# Reading an antibody interface, one mutation at a time

The target is an oxidoreductase molybdopterin binding domain-containing protein from Actinomycetes, possibly just one domain of it. The site combines strand, loop and helix near the start of the chain with residues from further along.

Target sequence: MALLGDLARPTRLTVTALRAWPERDMDVSFECATSGVQRHRFRGPLLYDVLVAAGPAFGPAGRRDRLRFLITVTGLDGHLALLSWAEIDPDFCGAPVLLATWADGAPLDGPGPQLVVPQDRCGARHISGISAVRVAAHLPAPAG

The binder is an antibody Fv with a heavy chain (HC) and a light chain (LC).

Starting design: VH: QITLKESGPTLVKPTQTLTLTCTFSGFSLDTFFVELSWIRQPPGKALEWLASILKKDYKDYNPSLKSRLTVTKDTSKNQVVLTMTNMDPVDTATYYCARLDSTSFDYWGQGTLVTVSS VL: DIQMTQSPSSLSTSVGDRVTITCRASQDIYNRLAWYQQKPGKAPKLLIYDADKLQSGVASRFSGSGSGTDFTFTISSLQPEDVATYFCQQSLLDPITFGQGTKLEIK

Co-folded model of the target and the binder:
């Protein structure tokens, strides 16, 4: 998958590379309109830890500058989800969103990383086969 | 002062195992977003990525060649070793080691030509 | 695997001319494309990374553009030392793949 946007180190990351971060095991439940309640076990690093290592280009204004940043996650099939930076940042919401490298005991090396959004009731943000994660300021402060 | 250098035999007979060593300095493989890769180039042909070694000794291999390739690291000597089994004349190529920094190969060894013939 | 198709395969032009080489990916690779120069008997040299970013120490006459599937490499004014083979590389998915190259010569 590609890391894109306002990063000091825009890069690529394979499932193998993601395993170099500390990984968490997590039991996650969500609702699917067609399948009912789904229960899965995922393993992977925190999205926050991976993105911080890539060096998001936050301005000098500290915590307030981080409020303008969005994370766009795109799958190989074109499926897309958004997160705010504050949603995953421990100084704010601190949701333990993962870039899964394992799902239900199976490695994801072939299919690609999966986004795990444990705070969601609906499973629609659990993007499979991630092709890109973009971190960018949503808009600069309004001109005049 | 980043350097990489390939060493090993220049002539190998069909069916033999090729062993090449990359000696590197000036950077660490214990760093996120940095990989050391083996890449080959048959005469007059495109480059072909073979394998990479990453932080914590994780390894990626080209799927078309995975059954023939092994990469190992000797941290005490700053060396990475490529082993390729069952060599064939079609494997004749210049073999490079190169550093991947984020998305691209910014430093390359000089390469070593390996000829596979009877 | 992501196939990289490069055009033209060879090019002969004059010093001072503008040179354009194209690279097409078989699927969307965003901006995960690099351009390399390789002189005979030498290792490749990185010129452009992330489609349009100039590598440190590389002359400003070299540039890249494009995103998605279609990418362009440009030399604004060809110099004698630019005689080489040029090729692209994608880094979105393993295996990392390279274009076949464009051999650039001076008339």
């Amino acid at each position: 998958m590609a890391l894109l946007g306002d990063l000091a180190r825009p890069t690529r990351l394979t499932v193998t590379a993601l395993r170099a971060w500390p990984e968490r095991d997590m039991d996650v439940s969500f609702e699917c309109a067609t399948s009912g309640v789904q229960r899965h076990r995922f393993r992977g690093p925190l999205l926050y830890d991976v993105l911080v290592a890539a060096g998001p280009a936050f301005g000098p204004a500290g915590r307030r500058d981080r409020l303008r940043f969005l994370i766009t996650v795109t799958g190989l099939d074109g499926h897309l989800a958004l997160l705010s930076w504050a949603e995953i940042d421990p100084d704010f919401c601190g949701a333990p969103v993962l870039l899964a490298t394992w799902a239900d005991g199976a490695p994801l090396d072939g299919p690609g990383p999966q986004l795990v959004v444990p705070q969601d009731r609906c499973g629609a943000r659990h993007i499979s086969g991630i092709s890109a994660v973009r971190v960018a300021a949503h808009l600069p402060a309004p001109a005049g | 002062q980043i350097t990489l250098k390939e060493s090993g035999p220049t002539l190998v007979k069909p069916t033999q195992t090729l062993t090449l060593t990359c000696t590197f300095s000036g950077f660490s493989l214990d760093t996120f977003f940095v990989e050391l890769s083996w890449i080959r180039q048959p005469p007059g042909k495109a480059l072909e990525w073979l394998a990479s070694i990453l932080k914590k000794d994780y390894k990626d291999y080209n799927p078309s060649l995975k059954s023939r390739l092994t990469v190992t690291k000797d941290t005490s000597k700053n060396q990475v070793v490529l082993t390729m089994t069952n060599m064939d004349p079609v494997d004749t190529a210049t073999y490079y080691c190169a550093r991947l920094d984020s998305t691209s190969f910014d430093y390359w060894g000089q390469g070593t030509l390996v000829t596979v013939s009877s | 695997d992501i196939q990289m198709t490069q055009s033209p395969s060879s090019l002969s032009t004059s010093v001072g001319d503008r040179v354009t080489i194209t690279c097409r990916a078989s699927q969307d690779i965003y901006n995960r494309l690099a351009w390399y120069q390789q002189k005979p008997g030498k290792a490749p040299k990185l010129l452009i990374y992330d489609a349009d970013k100039l590598q440190s120490g590389v002359a400003s006459r070299f540039s890249g553009s494009g995103s998605g599937t279609d990418f362009t490499f440009t030399i604004s004014s060809l110099q004698p030392e630019d005689v080489a083979t040029y090729f692209c590389q994608q880094s979105l998915l393993d295996p990392i793949t390279f274009g076949q190259g464009t051999k650039l010569e001076i008339k």

None of these binders has been made or assayed, so structures and binding effects alike are predictions. Each mutant is compared with the baseline, the best design so far. Numbering runs sequentially along each chain, and residues without an HC or LC label belong to the target.

## HC leucine 100 to glutamate

HC Leu100, in CDR-H3, only grazes the target's Arg12. What happens with a negative charge here?

Result: The mutant is predicted to bind far more weakly. No reliable pose emerges, but partly burying a charge may cost more than nearby Arg12 repays.

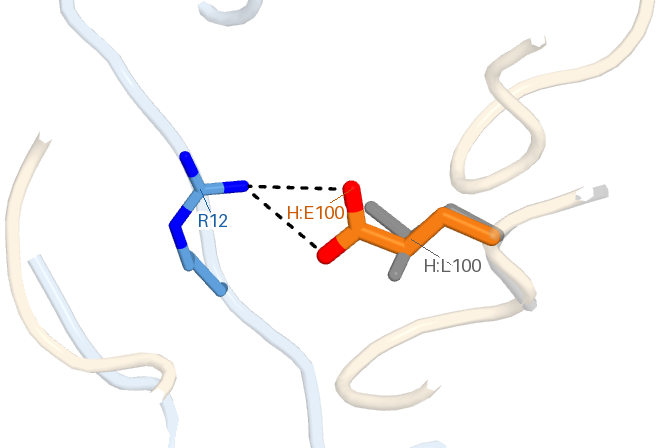
HC leucine 100 to glutamate beside Arg12, with the old side chain gray, the new one orange and the target blue. Each close-up shows one of several predicted models, with close polar atoms joined by dashes; the text counts only contacts that most of the models share.

## HC serine 102 to tryptophan

HC Ser102, in CDR-H3, hydrogen-bonds to Arg9 and rests against Thr11, bonding to it through its own backbone. How does tryptophan fare?

Result: Predicted binding is much weaker. The pose is uncertain, though the rigid double ring plausibly crowds this loop.

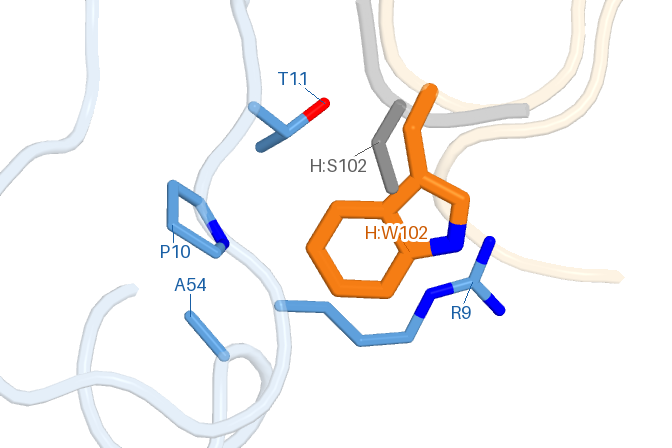
HC serine 102 to tryptophan, with Arg9, Pro10 and Thr11.

## HC phenylalanine 32 to tyrosine

HC Phe32, in CDR-H1, lies against Ala20 and Trp21. What does adding a hydroxyl do?

Result: This design is predicted to bind far more weakly. It has no dependable pose; perhaps the hydroxyl lacks a partner on this nonpolar patch.

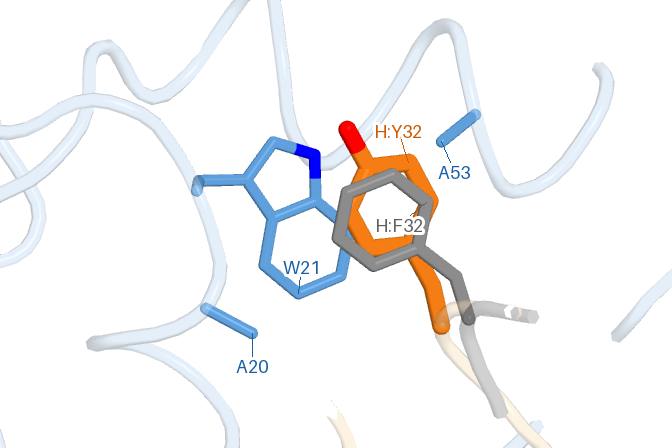
HC phenylalanine 32 to tyrosine, overlaid on the baseline pose, with Ala20, Trp21 and Ala53.

## HC serine 102 to glutamine

HC Ser102 meets Arg9 and Thr11 with a short polar side chain. What about a longer one?

Result: The mutant is predicted to bind more tightly and becomes the baseline. Glutamine lies along Arg9 and Thr11, keeps the backbone bond to Thr11 and adds a backbone-to-backbone hydrogen bond with Arg12. These gains apparently outweigh losing both serine's hydrogen bond and HC Asp101's salt bridge to Arg9.

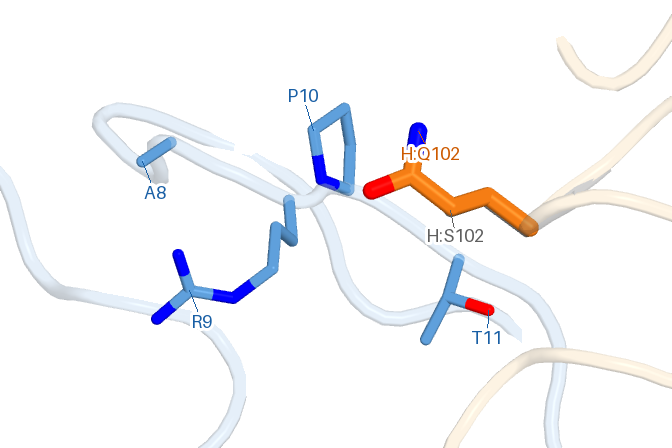
HC serine 102 to glutamine, with Arg9, Pro10 and Thr11.

## HC tyrosine 58 to leucine

HC Tyr58, in CDR-H2, covers Thr16, Arg19 and Ala20 and hydrogen-bonds to Arg19's backbone. How does leucine compare?

Result: Predicted binding is far tighter, and the mutation is carried forward. Leucine touches the same residues without the hydrogen bond, while HC Asp60 now sits near the like-charged Asp109. These contacts don't explain the gain, though leucine may fit the helix better.

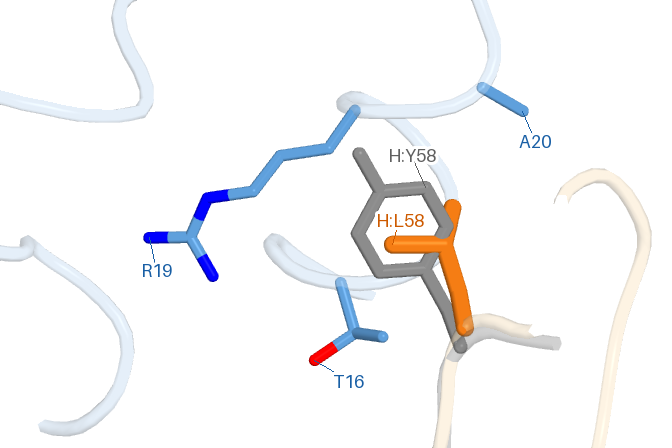
HC tyrosine 58 to leucine, with Thr16, Arg19 and Ala20.

## HC glutamate 35 to proline

HC Glu35, in CDR-H1, forms a salt bridge with Arg12. What does proline do here?

Result: The mutant is predicted to bind far more weakly, with no trustworthy pose. Proline removes the charge and may also distort the antibody's backbone.

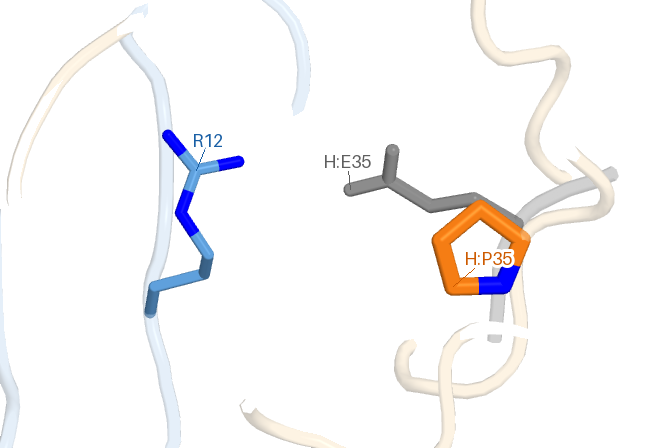
HC glutamate 35 to proline, with Arg12.

## LC tyrosine 30 to alanine

LC Tyr30, in CDR-L1, rests on Leu4, Ser131 and Ala132 and hydrogen-bonds to Ser131. What if only a methyl remains?

Result: Binding is predicted to weaken. Alanine just brushes Leu4, suggesting that tyrosine's reach across these strands matters.

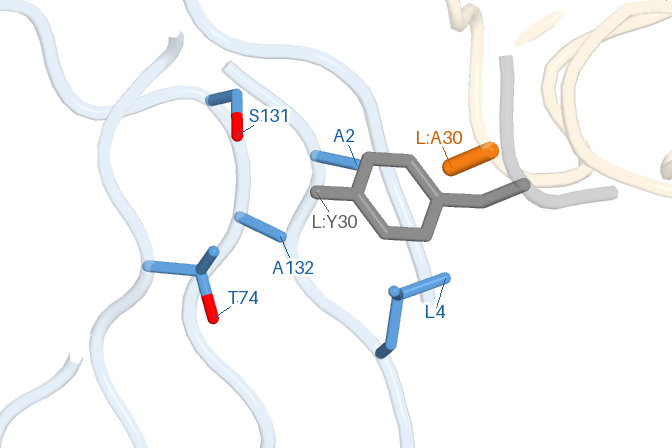
LC tyrosine 30 to alanine, with Leu4, Ser131 and Ala132.

## HC glutamate 35 to aspartate

HC Glu35 pairs with Arg12. How does the same charge behave on a shorter side chain?

Result: This version is predicted to bind more weakly. Aspartate makes no lasting target contact and probably cannot reach Arg12. HC Asp60 is no longer close to Asp109, but that seems insufficient compensation.

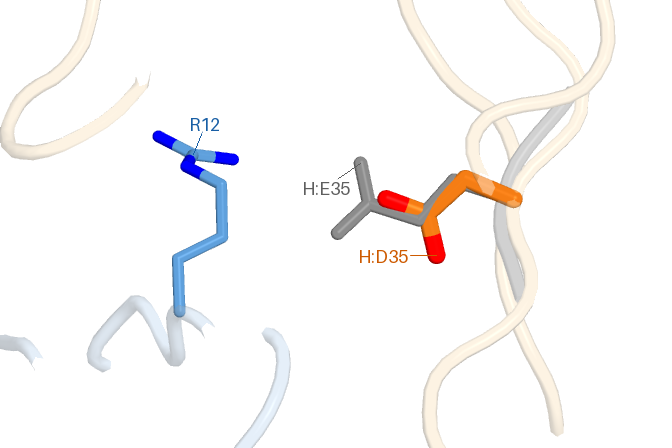
HC glutamate 35 to aspartate, with Arg12.

## LC arginine 32 to histidine

LC Arg32, in CDR-L1, touches Ala2 and Thr11 and hydrogen-bonds to the backbones of Leu3 and Thr11. What changes with histidine?

Result: Predicted binding is about the same, so the baseline stays. Histidine contacts Ala2 and Arg12 without those hydrogen bonds, which suggests they bring little net benefit.

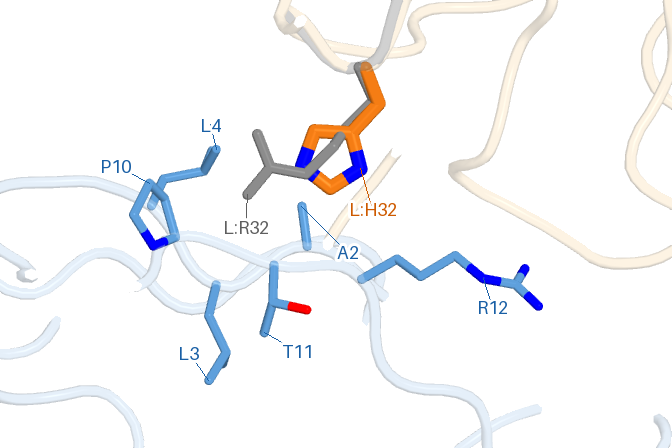
LC arginine 32 to histidine, with Ala2, Leu3, Thr11 and Arg12.

## LC tyrosine 30 to asparagine

LC Tyr30 spans Leu4, Ser131 and Ala132. How does a small polar residue compare?

Result: The mutant is predicted to bind far more weakly. Asparagine touches only Leu4. Elsewhere, HC Asp60 loses its hydrogen bonds to Thr14 and Thr16, while HC Lys56 gains one to Arg19's backbone. The lost ring may thus be compounded by a shifted pose.

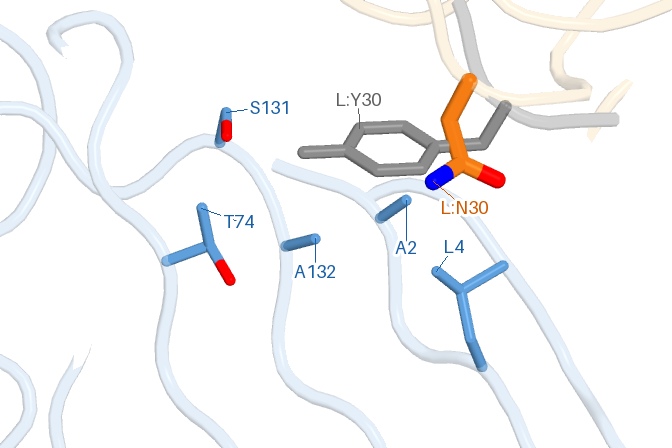
LC tyrosine 30 to asparagine, with Leu4, Ser131 and Ala132.

## HC glutamine 102 to valine

In the baseline, HC Gln102 lies along Arg9 and Thr11, hydrogen-bonds to Pro10's backbone, and makes backbone bonds with Thr11 and Arg12. What about a branched, nonpolar residue?

Result: Much weaker binding is predicted. Valine retains only the Thr11 contacts, and HC Leu100 leaves Arg12. Valine is probably too short to follow the loop, and its side chain cannot hydrogen-bond.

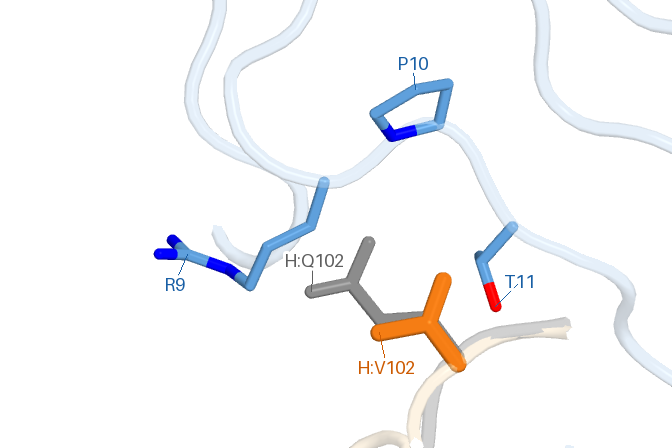
HC glutamine 102 to valine, with Arg9, Pro10 and Thr11.

## HC aspartate 60 to threonine

HC Asp60, in CDR-H2, hydrogen-bonds to Thr14 and Thr16 and sits near Asp109. What does removing its charge do?

Result: The mutant is predicted to bind about equally well and is not kept. Threonine still touches Thr16, but both hydrogen bonds go, as do the Arg12 contacts of HC Leu100 and HC Gln102. Relief from charge repulsion may offset these losses.

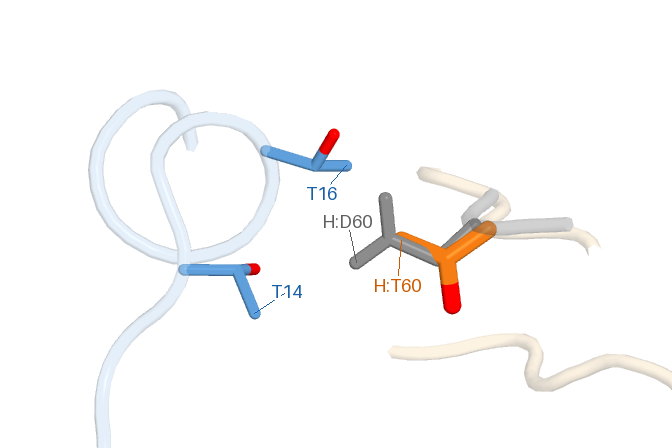
HC aspartate 60 to threonine, with Thr14 and Thr16.

## LC arginine 32 to valine

LC Arg32 reaches Ala2, Leu3 and Thr11. How does a compact nonpolar residue fare?

Result: This mutant is predicted to bind more tightly and becomes the baseline. Valine merely skims Ala2 and Leu4, so its contacts don't account for the gain. It may avoid the cost of immobilizing arginine and stripping away its water.

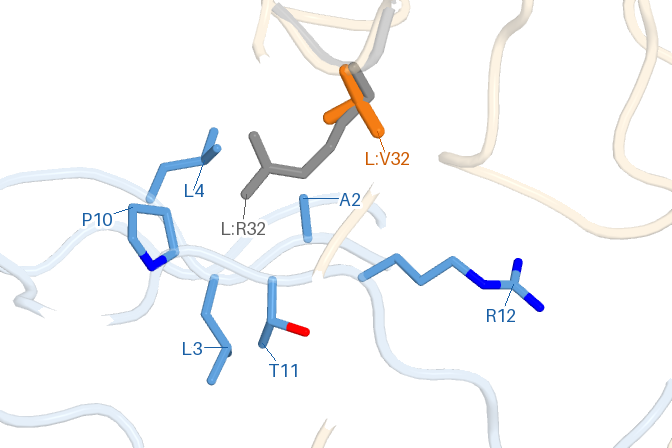
LC arginine 32 to valine, with Ala2, Leu3, Leu4 and Thr11.

## HC phenylalanine 33 to leucine

HC Phe33, in CDR-H1, sits among Arg9, Thr11, Leu13, Trp21, Ala53 and Ala54. What if leucine takes its place?

Result: The design is predicted to bind more weakly. Leucine reaches only Arg9 and Thr11, and neighboring contacts rearrange. It likely underfills the pocket.

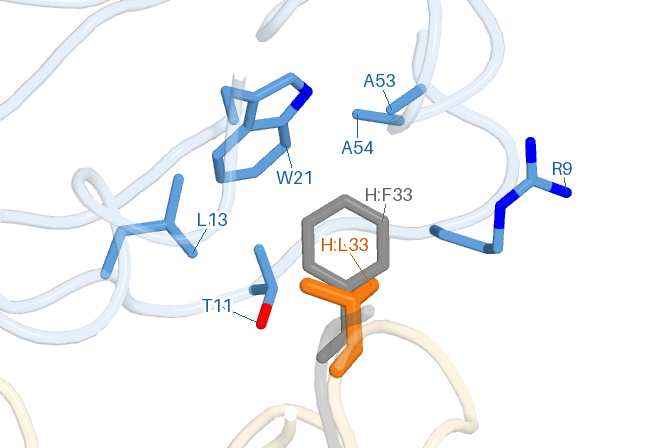
HC phenylalanine 33 to leucine, with Arg9, Thr11, Leu13 and Trp21.

## LC valine 32 to tryptophan

LC Val32 lightly touches Ala2 and Leu4. What does a large aromatic do here?

Result: Predicted binding weakens. Tryptophan contacts Ala2, Leu4, Pro10, Thr11 and Arg12 and hydrogen-bonds to Thr11's backbone, but LC Leu92 loses its backbone bond with Met1. The bulk may displace its neighbors.

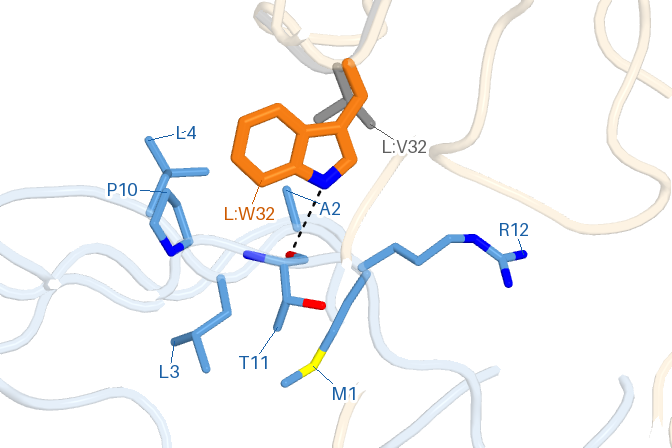
LC valine 32 to tryptophan, with Met1, Ala2, Leu4 and Thr11.

## LC serine 91 to aspartate

LC Ser91, in CDR-L3, hydrogen-bonds to Arg12 through its own backbone. What happens with an acid here?

Result: The mutant is predicted to bind more weakly. Aspartate forms a salt bridge with Arg12, but HC Leu100, HC Gln102 and LC Ile96 lose their contacts with that arginine. The new charge may pull it out of position.

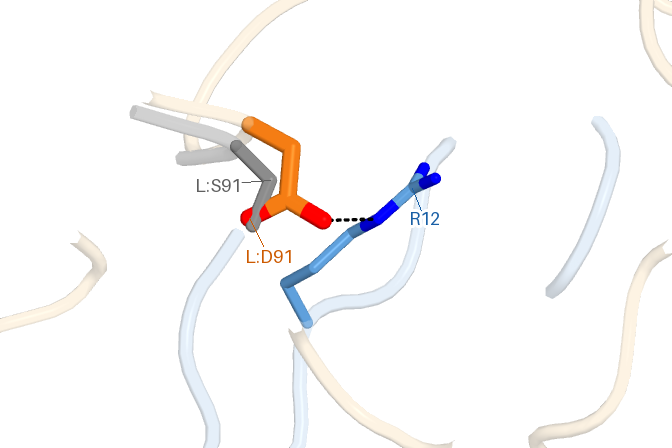
LC serine 91 to aspartate, with Arg12.

## The final design

The best design carries HC serine 102 to glutamine, HC tyrosine 58 to leucine and LC arginine 32 to valine. It is predicted to bind far more tightly than the start, with a confidently modelled interface.

Final design: VH: QITLKESGPTLVKPTQTLTLTCTFSGFSLDTFFVELSWIRQPPGKALEWLASILKKDLKDYNPSLKSRLTVTKDTSKNQVVLTMTNMDPVDTATYYCARLDQTSFDYWGQGTLVTVSS VL: DIQMTQSPSSLSTSVGDRVTITCRASQDIYNVLAWYQQKPGKAPKLLIYDADKLQSGVASRFSGSGSGTDFTFTISSLQPEDVATYFCQQSLLDPITFGQGTKLEIK

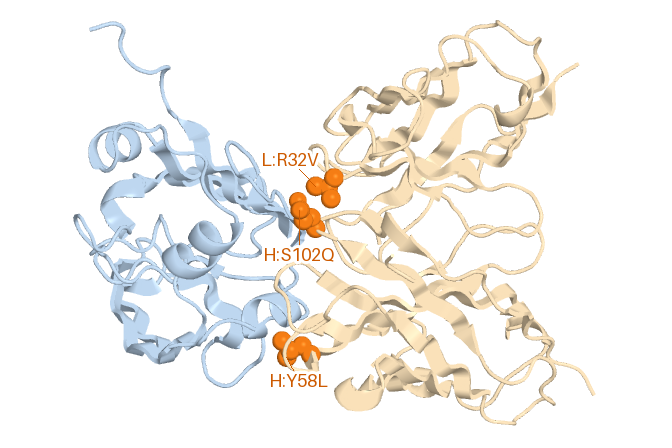
The final complex, with the target pale blue, the binder pale orange and the mutated side chains as orange spheres.

## What this target wants from a binder

The predictions favor holding Arg12 between HC Glu35 and LC Asp94, with glutamate's full length at HC 35. They favor aromatics at HC Phe33 in the pocket by Leu13, HC Phe32 against Ala20 and Trp21, and LC Tyr30 across Leu4, Ser131 and Ala132.

Among the residues tried, flexible, polar glutamine at HC 102 best suits the stretch from Arg9 to Arg12, leucine at HC 58 suits the helix, and compact valine suits LC 32. HC 60 accepts aspartate or threonine.

The predictions disfavor extra acids at HC 100 or LC 91, proline or aspartate at HC 35, a hydroxyl on HC Phe32, losing the ring at HC 33 or LC 30, valine at HC 102, and tryptophan at HC 102 or LC 32. Judge each added contact by what it displaces.